Substitutions in a minibinder against DNA polymerase subunit beta

The binder covers a helix and the neighboring strand and loops of DNA polymerase subunit beta from an Acidobacteriota bacterium. All structures and binding effects described here are computed, and none is measured.

Target, possibly a single domain: MDALPPLIAGKLPEVRALCEKYHVKRLGVFGSVAKGTFDPERSDIDFVVEFDEDPTNTRYGWGGRLLAILSDLENVFGRKVDVVERRAIENPYFHQVLALTERPVYERTRAA

Starting binder, 70 residues: PMKEEMIDVIVNSLKEYLPDEVDERRARAAARGLSNTTVYNMYTVLMEALRMRDGIVEILEIILKILNRQ

This is the structural model for those sequences.
Amino acid sequence: MDALPPLIAGKLPEVRALCEKYHVKRLGVFGSVAKGTFDPERSDIDFVVEFDEDPTNTRYGWGGRLLAILSDLENVFGRKVDVVERRAIENPYFHQVLALTERPVYERTRAA
Amino acid sequence: PMKEEMIDVIVNSLKEYLPDEVDERRARAAARGLSNTTVYNMYTVLMEALRMRDGIVEILEIILKILNRQ
Repeated sequence: MDALPPLIAGKLPEVRALCEKYHVKRLGVFGSVAKGTFDPERSDIDFVVEFDEDPTNTRYGWGGRLLAILSDLENVFGRKVDVVERRAIENPYFHQVLALTERPVYERTRAA
Repeated sequence: PMKEEMIDVIVNSLKEYLPDEVDERRARAAARGLSNTTVYNMYTVLMEALRMRDGIVEILEIILKILNRQ
């Protein structure tokens, strides 16, 4: 199991709360933060998110949750973030980049 | 659409629905500083809210919150 960068690991309770708030199925980080080239003072954080498919979990569906979690993550980390929705990715090179570099941060594991 | 075209839609919608809260010049400058991905996400989410005629103000308030942090 790969260790999360200290910046991410230090905020896990806050990140988990946001994932629960927005019904996130899984959240990962990728890019510079995942590769160890991350400057903790300056670098943006890149997240990839997958939400539950059930639209009854949110009033605004995918898009509203995408923007809302982006705003809350910026507040948690005090810096710019990008959030990409996993199911919107069509580029096969991007899928390969995620397979090689993504570090899991949150995955919903239901008690059932 | 191109990034500037998406920014136009975003800012014009802010002016229409939140005229007392938006500073157009600062909003455009802030939006230009966002990644292409974030601008595209704002645009597509806003366009869906406009199409559905539902949640428009709520979405624009989130957008403005993100822009004002810049």

The target helix presents Gly63, Leu66, Leu67 and Leu70, followed by polar Ser71 and Glu74, while the strand presents Asp82 and the Val83 backbone. Each variant carries binder substitutions and is compared with the template, the best design so far.

1. Q: Would p.Lys3Arg + p.Val45Ile be predicted to disrupt binding? A: No, predicted binding improves, and this becomes the template. Residue 3, in binder helix 1, makes no lasting target contact either way. In helix 3, Val45 rests on target Gly63 and Leu67, and Ile45 also reaches Leu66. Its extra carbon may fill space beside the glycine, though this pair cannot separate the two effects.

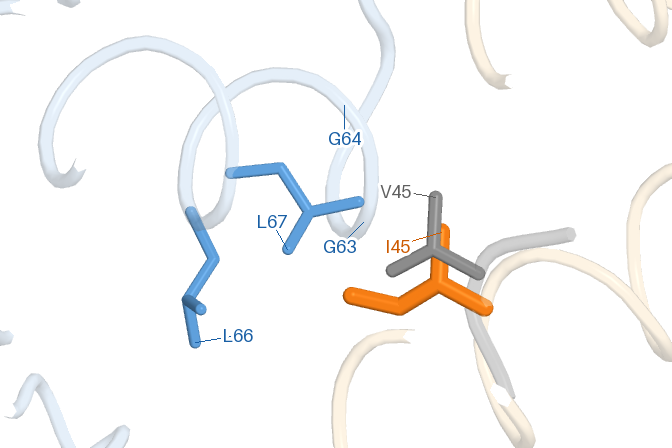
Substitution p.Val45Ile, old side chain gray and new orange, with target Gly63, Leu66 and Leu67 in blue. These views use one predicted model apiece and draw its polar contacts as dashes; the text counts only contacts that most of the models share.

2. Q: How does p.Ile45Leu compare with the template in predicted affinity? A: It falls far short. Ile45 touches target Gly63, Leu66 and Leu67, but the leucine variant cannot be placed reliably. Leucine is equally large but branches farther from the backbone, so shape probably matters here.

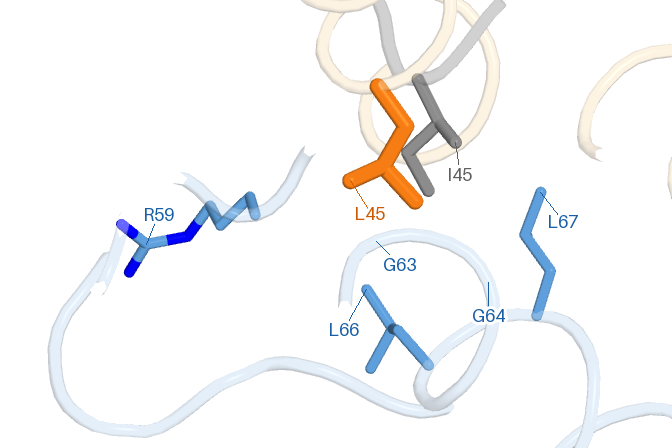
Substitution p.Ile45Leu near target Gly63, Leu66 and Leu67.

3. Q: If built, would p.Ile45Tyr be expected to beat the template? A: Probably not; its predicted binding is far weaker. Tyrosine touches the same target Gly63, Leu66 and Leu67, so the contacts leave the drop unexplained. Its ring may be too bulky to sit comfortably.

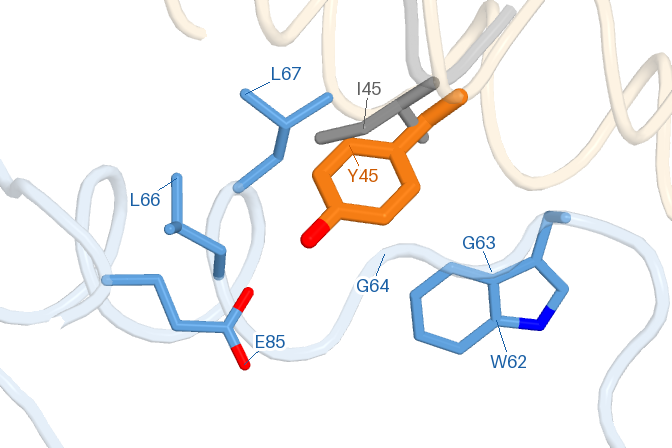
Substitution p.Ile45Tyr near target Trp62, Gly63, Leu66 and Leu67.

4. Q: Should I worry that p.Ile45Asn might wreck binding? A: Yes, binding is predicted to worsen greatly. Isoleucine's fit against the target leucines gives way to an uncertain placement. An amide would plausibly lose its water there without finding good hydrogen-bond partners.

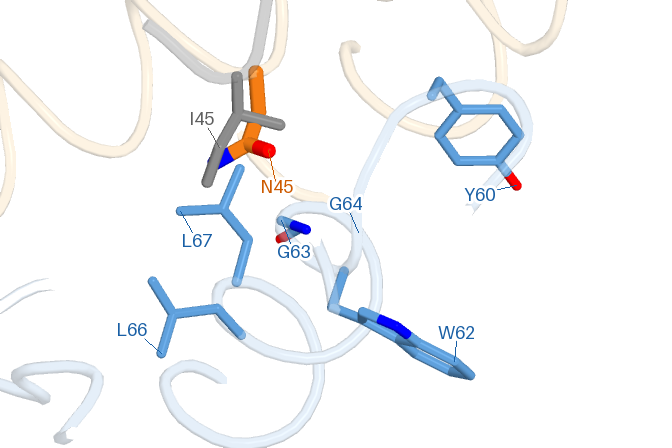
Substitution p.Ile45Asn near target Gly63, Leu66 and Leu67.

5. Q: Does p.Ser35Asn + p.Ile62Arg lose or gain predicted affinity? A: It loses a great deal. In the template, loop residue Ser35 hydrogen-bonds to target Asp82, and Ile62 in helix 4 lies against target Leu67 and Ala68. No dependable binding arrangement emerges for the variant, and either substitution could be responsible.

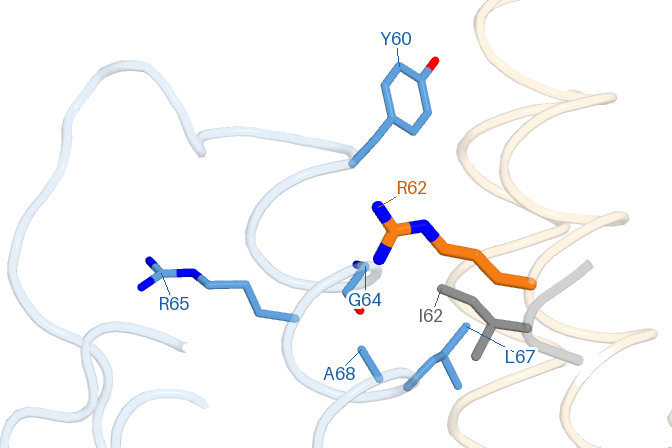
Substitution p.Ile62Arg near target Gly64, Leu67 and Ala68.

6. Q: Would p.Asn41Ile + p.Ile66Val be preferred for engaging the target? A: No, the template is predicted to bind far better. Its Asn41, in helix 3, touches target Leu66 and hydrogen-bonds to the Val83 backbone; its Ile66, in helix 4, meets target Leu70 and Ser71. The variant's position is uncertain. Isoleucine's side chain cannot make that bond and valine has less reach, so both may contribute.

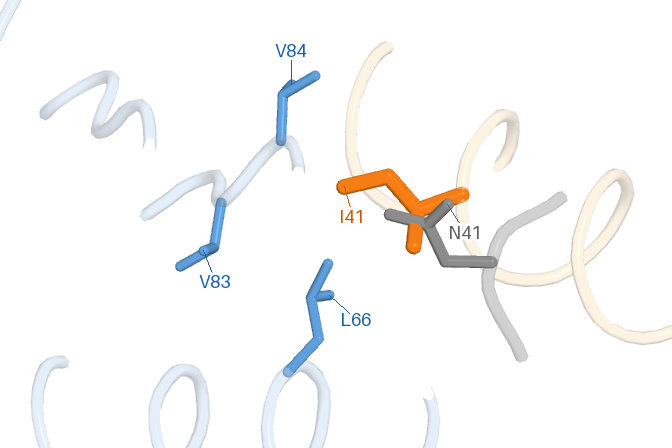
Substitution p.Asn41Ile near target Leu66, Val83 and Val84.

7. Q: Would p.Asn41Leu + p.Ile45Arg be predicted to disrupt binding? A: Yes, severely, and the modelled complex is unreliable. Leucine lacks the amide that bonds to target Val83, while arginine brings charge to a position facing the target leucines. Either might be enough.

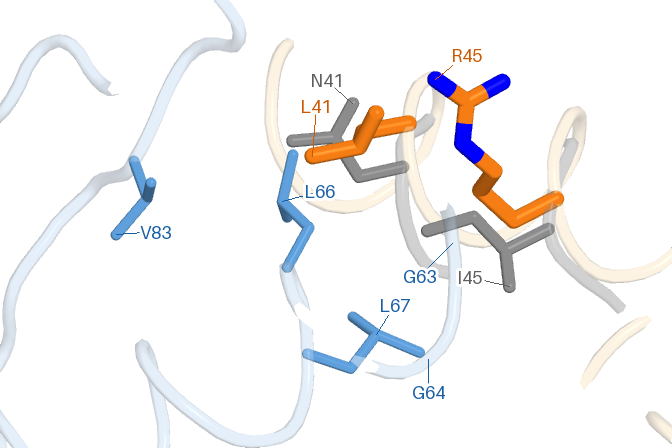
Substitutions p.Asn41Leu + p.Ile45Arg, laid onto the earlier design's pose, near target Gly63, Leu66, Leu67 and Val83.

8. Q: How does p.Ile66Leu compare with the template in predicted affinity? A: It falls well below it. Ile66 sits against target Leu70 and Ser71, whereas the leucine variant finds no trustworthy placement. With this substitution made alone, branching near the backbone appears important at position 66 too.

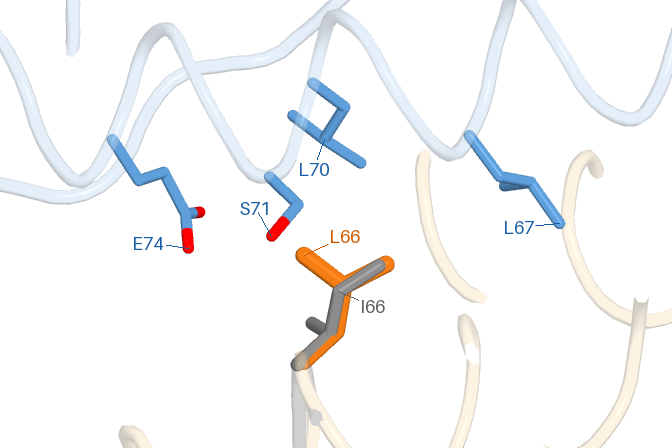
Substitution p.Ile66Leu near target Leu67, Leu70 and Ser71.

9. Q: If built, would p.Arg69Gln be expected to beat the template? A: Most likely, yes; it is predicted to bind better and becomes the template. Arg69, in helix 4, hydrogen-bonds to target Ser71 and forms a salt bridge with Glu74. Glutamine hydrogen-bonds to both and also nestles against Ser71, suggesting that a close polar fit matters more than charge. Binder Ile66 gains target Leu67, while Ile45 loses Leu66.

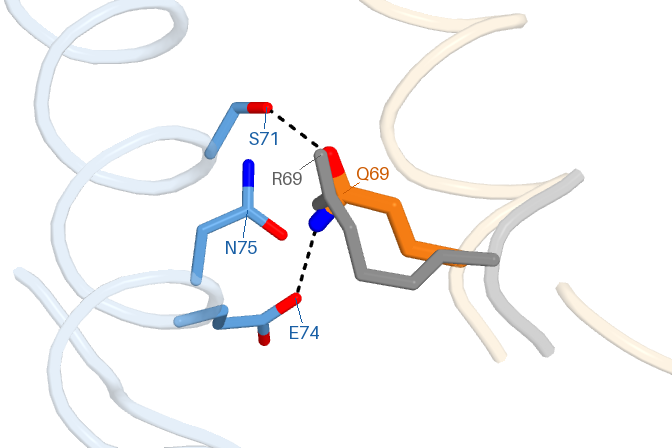
Substitution p.Arg69Gln near target Ser71, Glu74 and Asn75.

10. Q: Should I worry that p.Met42Phe might wreck binding? A: Yes, predicted binding is much worse. Met42, in helix 3, only grazes target Leu67. Phenylalanine makes fuller contact with it, and binder Ile59 now reaches it too. These gains do not explain the loss; perhaps the rigid ring crowds the binder's helices.

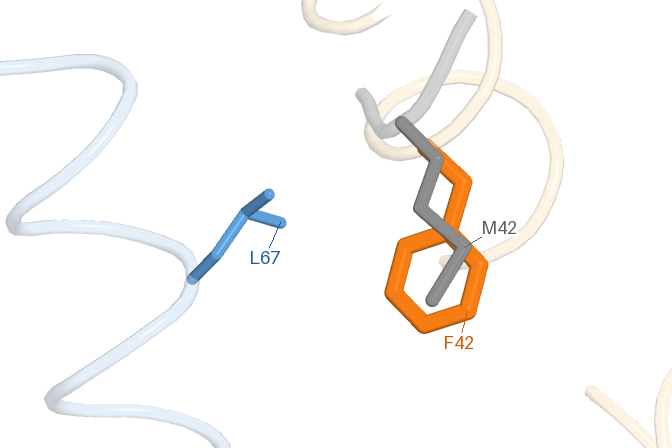
Substitution p.Met42Phe beside target Leu67.

11. Q: Does p.Ser35Arg lose or gain predicted affinity? A: It loses heavily. Serine's hydrogen bond to target Asp82 is replaced by salt bridges with Asp44, Asp46 and Asp82, plus contact with Lys80. Binder Thr37 gains a hydrogen bond to Asp82, but Thr38 loses its own, and binder Gln70 loses one to target Glu74. Despite the matching charges, the long side chain may unsettle a network suited to serine.

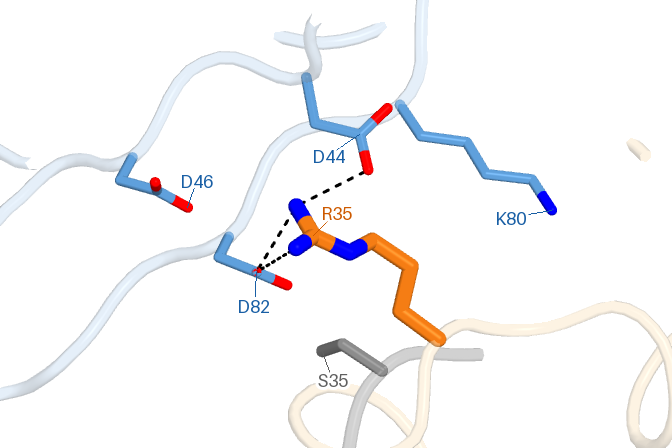
Substitution p.Ser35Arg near target Asp44, Asp46, Lys80 and Asp82.

12. Q: Would p.Ile45Thr be preferred for engaging the target? A: No, the template is predicted to bind far better. Both residues touch target Gly63 and Leu67. Threonine keeps the early branch but is smaller and carries a hydroxyl, which may suit this nonpolar patch less well.

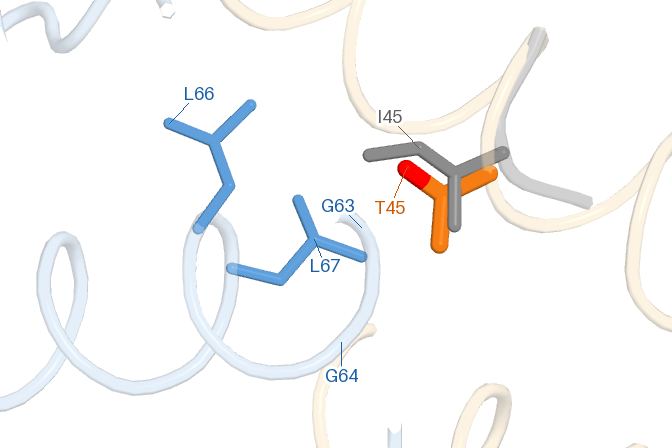
Substitution p.Ile45Thr near target Gly63 and Leu67.

13. Q: Would p.Asn41Met + p.Ile66Leu be predicted to disrupt binding? A: Yes, badly. Met41 touches target Trp62, Leu66 and Val84 but lacks asparagine's bond to Val83. Binder Leu66 keeps target Leu67 and Ser71 but loses Leu70. Elsewhere, binder Ile45 gains target Trp62 and Leu66, binder Gln70 bonds to Lys80, and binder Gln69 loses its bond to Glu74. Since p.Ile66Leu alone fared poorly on an earlier template, methionine's share is unclear.

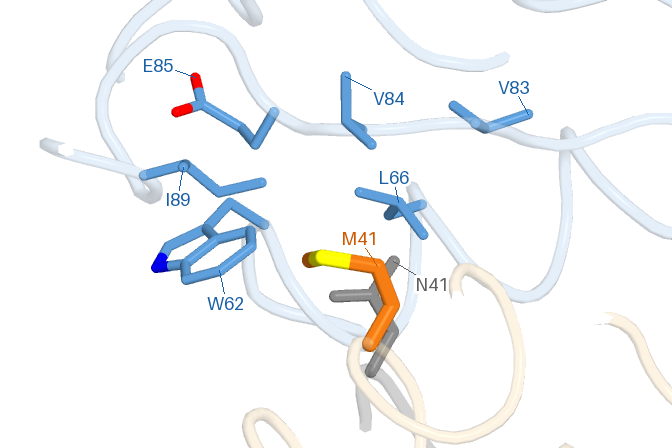
Substitution p.Asn41Met near target Trp62, Leu66, Val83 and Val84.

14. Q: How does p.Ile45Val compare with the template in predicted affinity? A: It falls short, though less drastically than threonine alone. Valine keeps target Gly63 and Leu67 but presumably fills the space less completely. This reversal supports a contribution from isoleucine in variant 1.

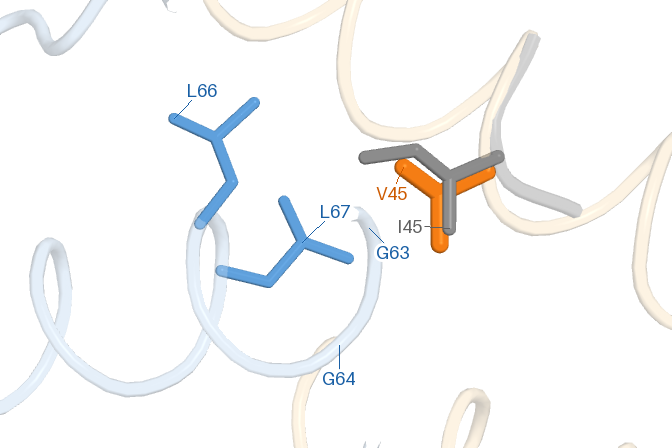
Substitution p.Ile45Val near target Gly63 and Leu67.

15. Q: If built, would p.Arg3Lys + p.Ile45Thr be expected to beat the template? A: Probably not; they are predicted to be about even, and the template stays. Residue 3 still has no stable contact, Thr45 keeps target Gly63 and Leu67, and binder Met42 settles against Leu67. The contacts do not clearly explain the contrast with variant 12, so the case against threonine is uncertain.

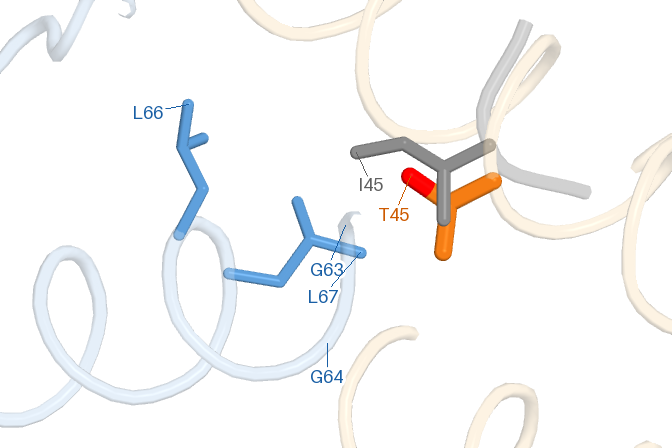
Substitution p.Ile45Thr near target Gly63, Leu66 and Leu67.

16. Q: Should I worry that p.Gln69Leu might wreck binding? A: Some concern is fair, as binding is predicted to worsen. Glutamine's hydrogen bonds to target Ser71 and Glu74 vanish, and leucine holds no lasting contact. Binder Gln70 also loses its bond to Glu74, although Ile45 regains target Leu66. This end of the helix seems to need a polar partner.

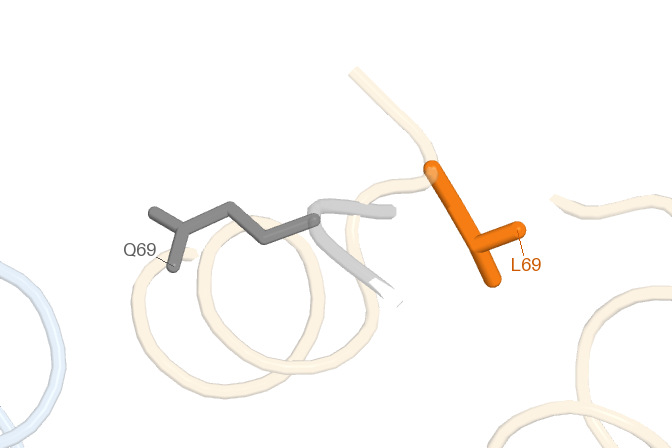
Substitution p.Gln69Leu, with the old binder laid onto the new pose and no target residue close enough to draw.

17. Q: Does p.Ile62Lys lose or gain predicted affinity? A: It gains, and becomes the template. Lysine keeps isoleucine's contacts with target Leu67 and Ala68 and adds Gly64, while binder Ile59 gains Leu67. Its carbon chain may lie along the helix with the charge left in water. Charge alone thus seems an unlikely explanation for variant 5, although arginine is never tested by itself.

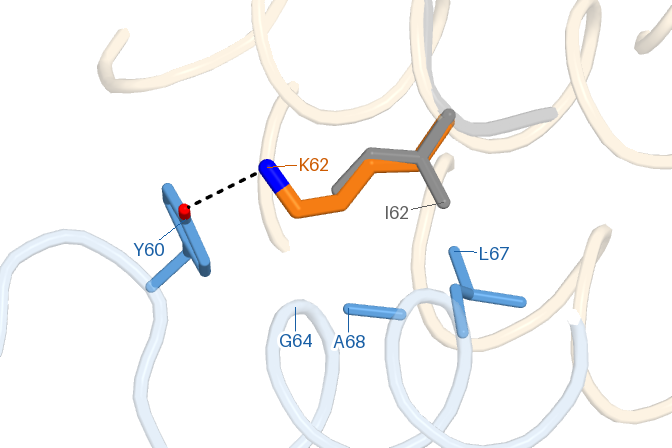
Substitution p.Ile62Lys near target Gly64, Leu67 and Ala68.

The best design carries p.Lys3Arg + p.Val45Ile + p.Ile62Lys + p.Arg69Gln. It is predicted to bind far better than the starting binder, with a confidently modelled interface.

Final binder: PMREEMIDVIVNSLKEYLPDEVDERRARAAARGLSNTTVYNMYTILMEALRMRDGIVEILEKILKILNQQ

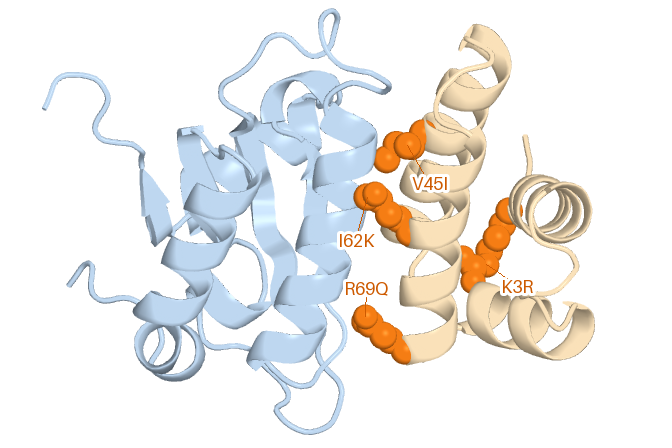
The final complex, target pale blue and binder pale orange, with side chains that differ from the start as orange spheres.

On the target's nonpolar patch, the predictions favor isoleucine at binder position 45, against Trp62, Gly63 and Leu67, and at 66, against Leu67, Leu70 and Ser71. Binder Ile59 and a long, flexible Lys62 complete the cover of Leu67. At the polar end, they favor glutamine at 69, bonding to target Ser71 and Glu74, with binder Lys65 and Gln70 alongside.

Along the strand, they favor keeping small hydrogen-bonding residues: binder Ser35 and Thr38 for target Asp82, and Asn41 for the Val83 backbone, although Asn41 is only ever replaced in pairs. The backbone of binder Gly33 also bonds to target Lys80.

The predictions argue against leucine at binder positions 45, 66 and 69, aromatic rings at 42 and 45, asparagine at 45 and arginine at 35. Throughout, well-fitted side chains appear to count for more than added contacts or salt bridges.